# A helical minibinder against ribosomal protein bL9

A glycine lay on a strand of the target, with no side chain to shield its backbone and with hydrophobic residues nearby. The target was large ribosomal subunit protein bL9 from Dehalococcoidia, possibly a single domain of it, and the site also included a long helix and several loops.

Target sequence: MNVVFLKNVPNVAKAGDIKNVPDGYARNYLIPNKLATPATANVKAQLEAQAKALEKKQSQMETEHRQTAEQIEKLNLVIKAKTGSKNRLFGSITSADIAKELENNAGLVVDKRKIELTEPIRELGVFEVSVKLYKDINAKLKIIVKSLEEN

Starting binder, 69 residues: QEEELKAKFVEFLDEVAEEVKDQENKEEYFQEKLEKFLEKMLEQGLLSEDEAIIWFVIMQRQFRKQLKQ

The two are predicted to dock like this:
Amino acid sequence: MNVVFLKNVPNVAKAGDIKNVPDGYARNYLIPNKLATPATANVKAQLEAQAKALEKKQSQMETEHRQTAEQIEKLNLVIKAKTGSKNRLFGSITSADIAKELENNAGLVVDKRKIELTEPIRELGVFEVSVKLYKDINAKLKIIVKSLEEN
Amino acid sequence: QEEELKAKFVEFLDEVAEEVKDQENKEEYFQEKLEKFLEKMLEQGLLSEDEAIIWFVIMQRQFRKQLKQ
């Protein structure tokens, strides 16, 4: 009988394994103790198709995030802020502010927690921050901080 | 529908993979989270019983690949 193991069974199987086991072992021990369930023909037939579909979805998400990373690395994100004295900002620019400007000005939705900013930006100038998009996909974002008064 | 379901499983896998870094018993933690996730989707009518078994197998295999076992 083919079964799907629901729990680890020492020296026999790990949870998620599909194995052909003696019928008596399955019916009198594995199934009654909820250690395994019968593997239907439908389950066995669809497993490979759904595993392949998952891999395709994962690859699609990686491609989409790499495209976003390329867009970010070509971007010069201009943030205009109020200045207090000379080149110092009245306040600061945080990861939340950067995420907001990415969405408003570039149409890119990025979680503010994924923007790696050691300290808030407190002065005018050109800054580069890392954006952690997906797994090992990172992008370097160029930020140009200008005074509102220049326009 | 089917694309949304696959996205949910990818998101589950990615989220729990991050959570297990802080866990001592990674396989037990993953299985508990997976069982709860599948139960919830069954209750919401998003999966049949056969589909829940299929995804249980797929998620366990994917998790073990990520642990390099």

Every structure and every effect on binding described here came from computation, not measurement. Replacements were always in the binder, and each variant was compared with the parent sequence, the best design up to that point.

## Around target G16 and K57

The first variant changed K to Q at position 6, F to T at 9 and V to F at 57, and ranked far lower. No reliable pose emerged. Binder V57 had rested against target V4, G16, I18 and L47, where a phenyl ring may have been too large, though the other replacements could have contributed.

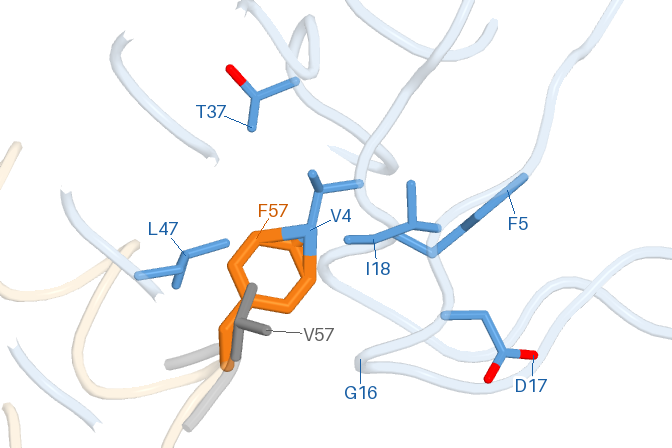
V to F at position 57 near target V4, G16, I18 and L47, with the old side chain gray, the new one orange and target residues blue. Only one of the repeated predictions is pictured each time, with dashes for its possible hydrogen bonds; a bond that most other predictions lack is treated as absent in the text.

Changing E to N at position 2, E to D at 3 and D to G at 14 was predicted to weaken binding greatly. The pose shifted, and the binder lost its salt bridges from position 3 to target K57 and from 14 to target K135. Glycine may also have loosened the binder's first helix.

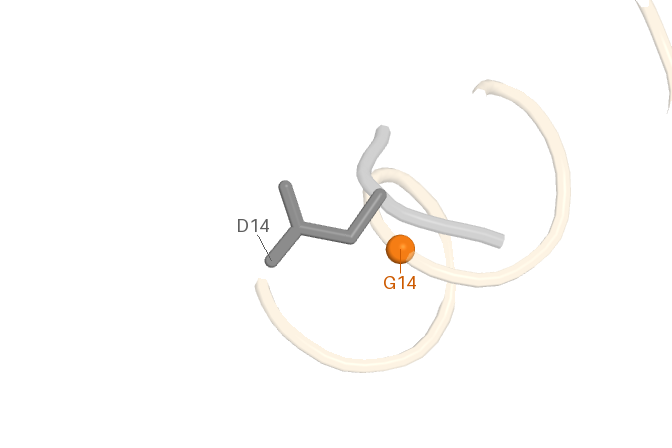
D to G at position 14, with the old binder laid onto the new pose and no target residue close enough to draw.

With E to M at position 3, V to I at 10, E to L at 35 and F to L at 56, the design ranked far lower. Isoleucine reached more of the target, but the salt bridges to target K57 and K7 disappeared, and leucine 56 kept target L6 while losing A15 and G16.

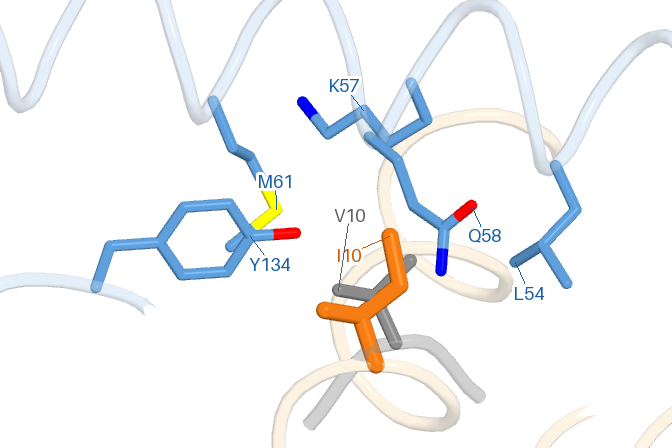
V to I at position 10, beside target L54, K57, Q58, M61 and Y134.

Replacing E with D at position 3, K with L at 6, A with E at 7 and F with N at 56 was predicted to strengthen binding. Aspartate kept the salt bridge to target K57, leucine removed a positive charge beside that lysine, and glutamate lay against target K57 and M61. Asparagine traded packing for a hydrogen bond to the target L6 backbone, while binder R61 gained one to the target G16 backbone. No replacement could be credited alone, and all passed into the new parent sequence.

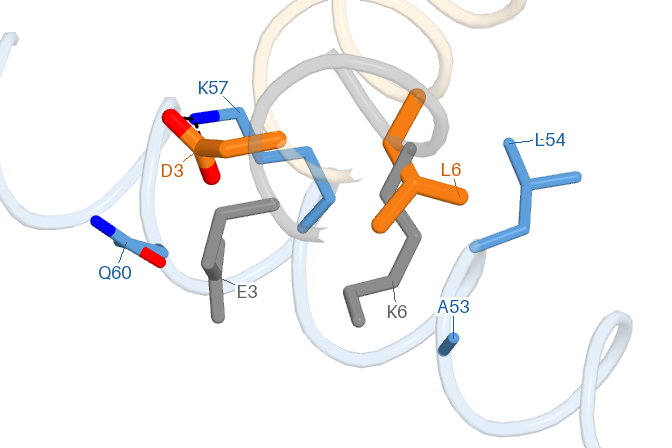
K to L at position 6 and E to D at 3, near target A53, L54 and K57.

## Along the target's long helix

The next variant, L to R at position 6, D to W at 14, I to L at 54 and V to A at 57, ranked lower. Arginine hydrogen-bonded to target Q50 but returned positive charge beside K57, and tryptophan forfeited the salt bridge to target K135. Leucine lost target V43 and alanine lost target V4 and L47, suggesting poorer hydrophobic filling.

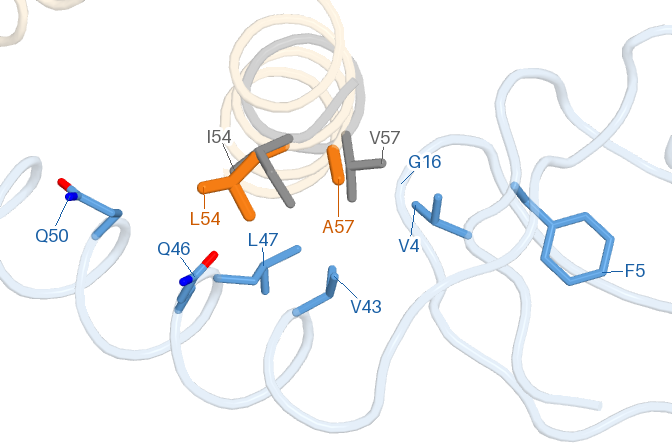
I to L at position 54 and V to A at 57, facing target V4, G16, V43 and L47.

E to F at position 7, V to I at 10, E to L at 27 and R to Y at 64 left predicted binding about unchanged. Isoleucine added target L54, while phenylalanine lost K57. Tyrosine took over hydrogen bonding to target N8 from position 27 but gave up the target A15 backbone, so gains and losses may have balanced.

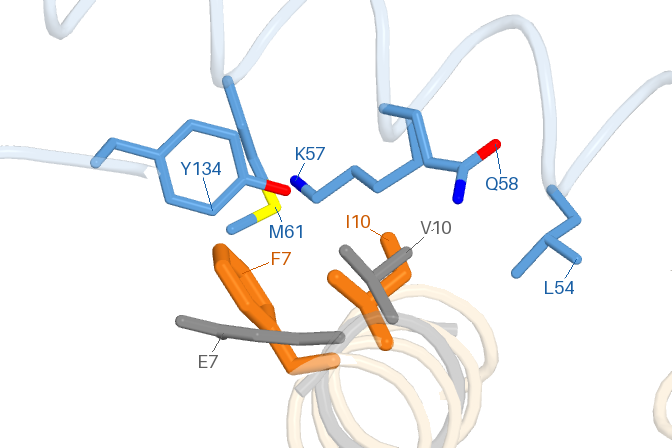
V to I at position 10 and E to F at 7, beside target L54, K57 and M61.

A variant with L to I at position 6, E to V at 35 and R to F at 61 ranked lower. Isoleucine added target L54, but phenylalanine could not supply arginine's hydrogen bond to the target G16 backbone. Binder N56 lost its backbone partner too.

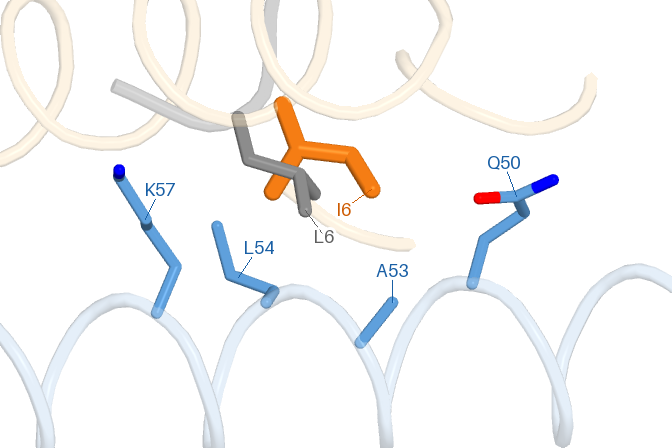
L to I at position 6, near target A53, L54 and K57.

I to V at position 53, I to T at 54 and V to L at 57 were together predicted to weaken binding. Threonine lost target V43, and leucine exchanged target V4 and L47 for L6 and A15. The N56 hydrogen bond also vanished, perhaps because the binder's third helix sat differently.

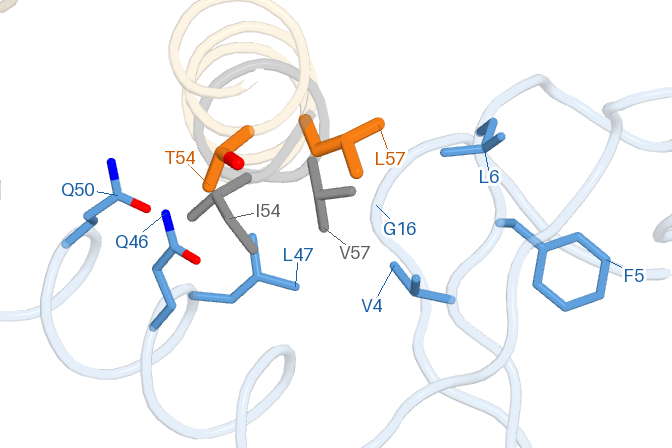
V to L at position 57 and I to T at 54, near target V4, L6, G16 and L47.

The ranking hardly moved with D to N at position 3, V to D at 10, L to A at 13 and Q to E at 62. Aspartate 10 gave up packing on the target helix for hydrogen bonds to target Q58 and Y134 and a salt bridge to K135. Binder E7 took over the salt bridge to target K57, possibly compensating for neutral asparagine 3.

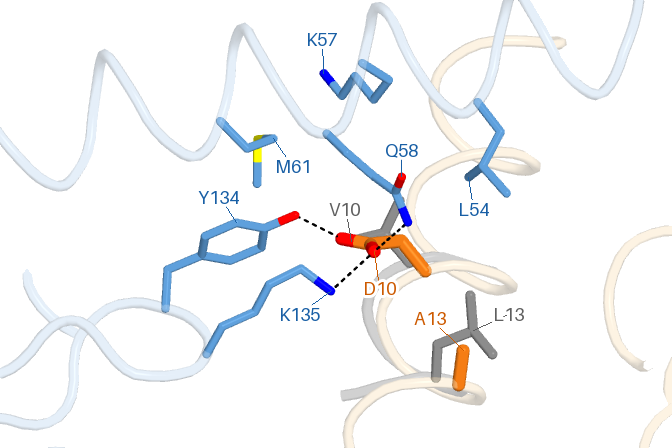
V to D at position 10 and L to A at 13, near target Q58, Y134 and K135.

## The loops and the edges of the site

E to Q at position 2, D to S at 22 and E to D at 27 made little predicted difference. Glutamine gained a hydrogen bond to target Q50, position 22 remained without a steady contact, and the shorter acid still reached target N8.

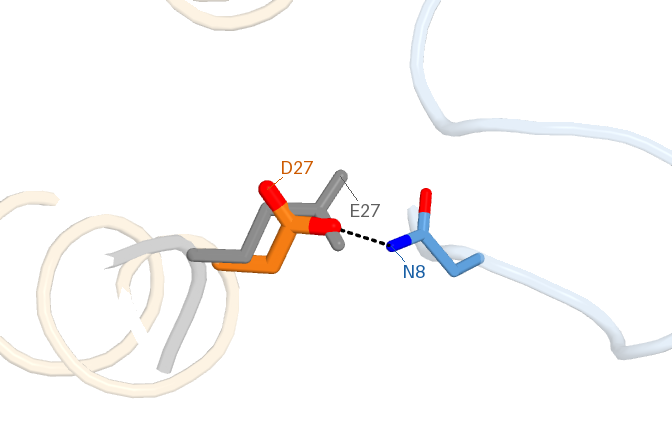
E to D at position 27, beside target N8.

Changing D to E at position 14, K to P at 26, Q to M at 60 and R to L at 61 lowered the ranking. Glutamate kept the salt bridge to target K135 but lost the hydrogen bond to Y134. Leucine touched target G16 without bonding to its backbone, and proline, away from the interface, may have disturbed the second helix.

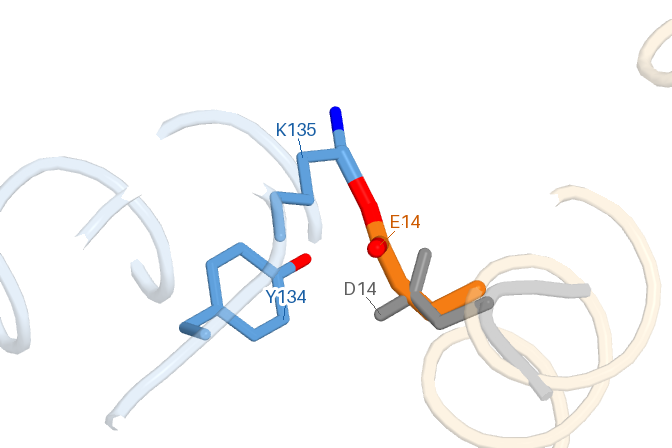
D to E at position 14, beside target Y134 and K135.

V to A at position 10, Q to E at 31 and I to V at 58 were predicted to strengthen binding. Alanine retained only target M61, glutamate grazed target K7, and valine preserved packing against target L47, Q50 and A51. Elsewhere, binder D14 bonded to the target K135 backbone, E18 paired with target K132, and Q62 bonded to target Q58. Smaller side chains may have let the helices settle into these polar contacts. This became the parent sequence.

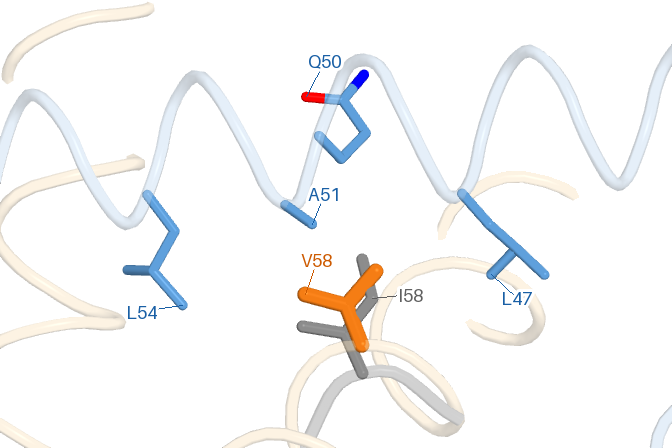
I to V at position 58, against target L47, Q50 and A51.

Combining E to G at position 11, E to D at 27, E to D at 31 and R to Y at 64 gave a lower ranking. Aspartate 31 formed a salt bridge with target K7, but tyrosine exchanged target K14 and A15 for N8. Since tyrosine had been tolerated earlier, helix-loosening glycine was a plausible suspect, especially as binder D14 lost its bond to the target backbone.

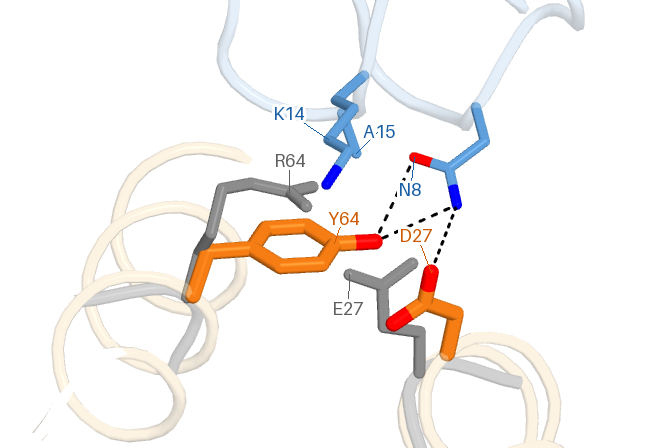
R to Y at position 64 and E to D at 27, near target N8, K14 and A15.

## The hydrophobic patch and its borders

Binding was predicted to weaken with E to Q at position 31, I to S at 53, I to V at 54 and Q to K at 66. Glutamine bonded to target N8, but valine kept only target Q46, losing V43, L47 and Q50. Lysine also brought a like charge near target K135.

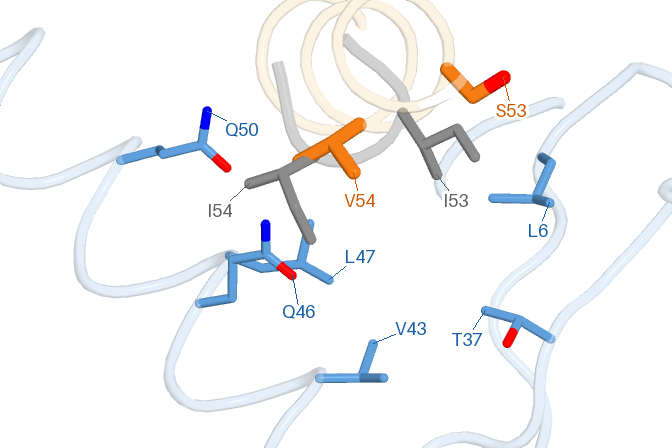
I to V at position 54 and I to S at 53, near target T37, V43, Q46 and L47.

The variant carrying D to V at position 14, K to Q at 33, W to M at 55 and R to L at 61 ranked lower. Valine and leucine maintained packing but lost the hydrogen bonds to the backbones of target K135 and G16. Methionine lost target L54, and the salt bridge to target K132 disappeared.

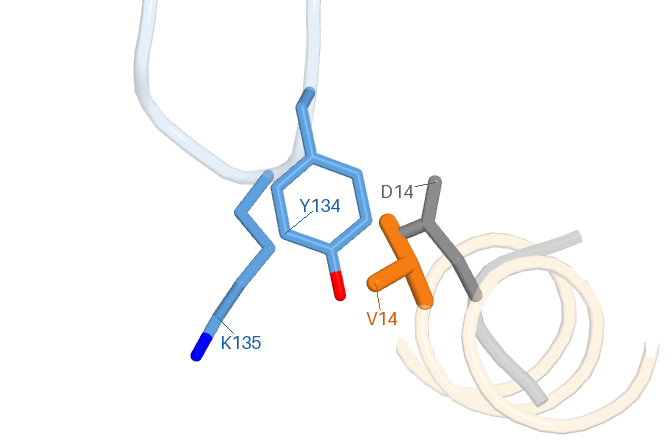
D to V at position 14, beside target Y134 and K135.

E to Q at position 27, N to I at 56 and R to Q at 61 were predicted to weaken binding. Glutamine 61 preserved arginine's contacts with target G16, so that hydrogen bond alone was apparently insufficient. Isoleucine touched target L6 but could not bond to its backbone, and binder E18 lost target K132.

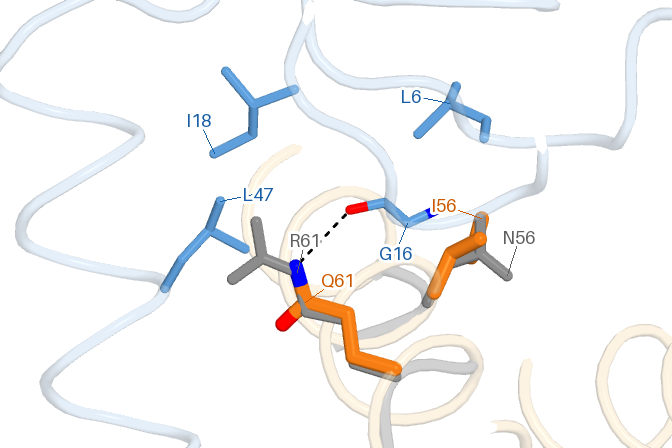
R to Q at position 61 and N to I at 56, near target L6 and G16.

With F to E at position 9, V to I at 57 and M to Q at 59, the ranking fell steeply. The pose shifted, isoleucine lost target V4 and L47, and binder D3 lost target K57. Glutamate bonded to target Q58, but removing phenylalanine, which had scarcely touched the target, may have damaged the binder's own core.

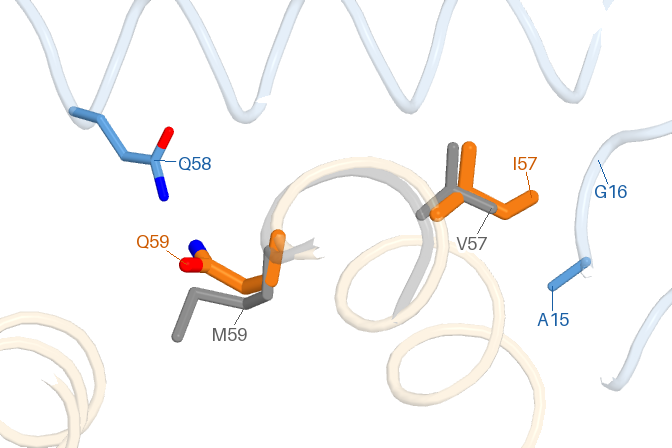
V to I at position 57 and M to Q at 59, with the old binder laid onto the new pose, near target A15, G16 and Q58.

## What the site favored

The best design came from the twelfth variant and ranked higher than the start, with a confidently modelled interface. It carried D3, L6, E7, A10, E31, N56 and V58.

Final sequence: QEDELLEKFAEFLDEVAEEVKDQENKEEYFEEKLEKFLEKMLEQGLLSEDEAIIWNVVMQRQFRKQLKQ

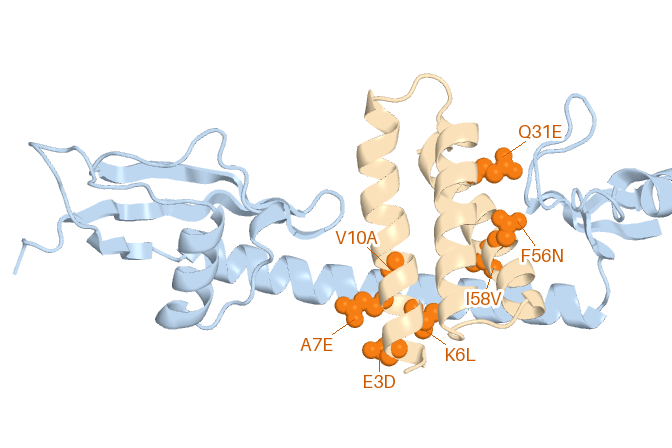
The final complex, with the target pale blue, the binder pale orange and side chains differing from the start as orange spheres.

Because replacements came in groups, each preference remained an inference. The predictions favored a closely fitted hydrophobic center, with binder I54, V57 and V58 around target L47, and W55 against target Q50 and L54. Beside it they favored hydrogen-bond donors, N56, R61 and R64, facing the backbones of target L6, G16 and A15. On the first helix, they favored leucine at 6 and acids at 3, 7, 14 and 18 toward target K57, K135 and K132, while position 10 accepted varied chemistry.

The predictions argued against resizing or reshaping positions 54 and 57, replacing D14 or R61, and removing F9. They also disfavored glycine or proline within the binder's helices, and added positive charge near the target's lysines.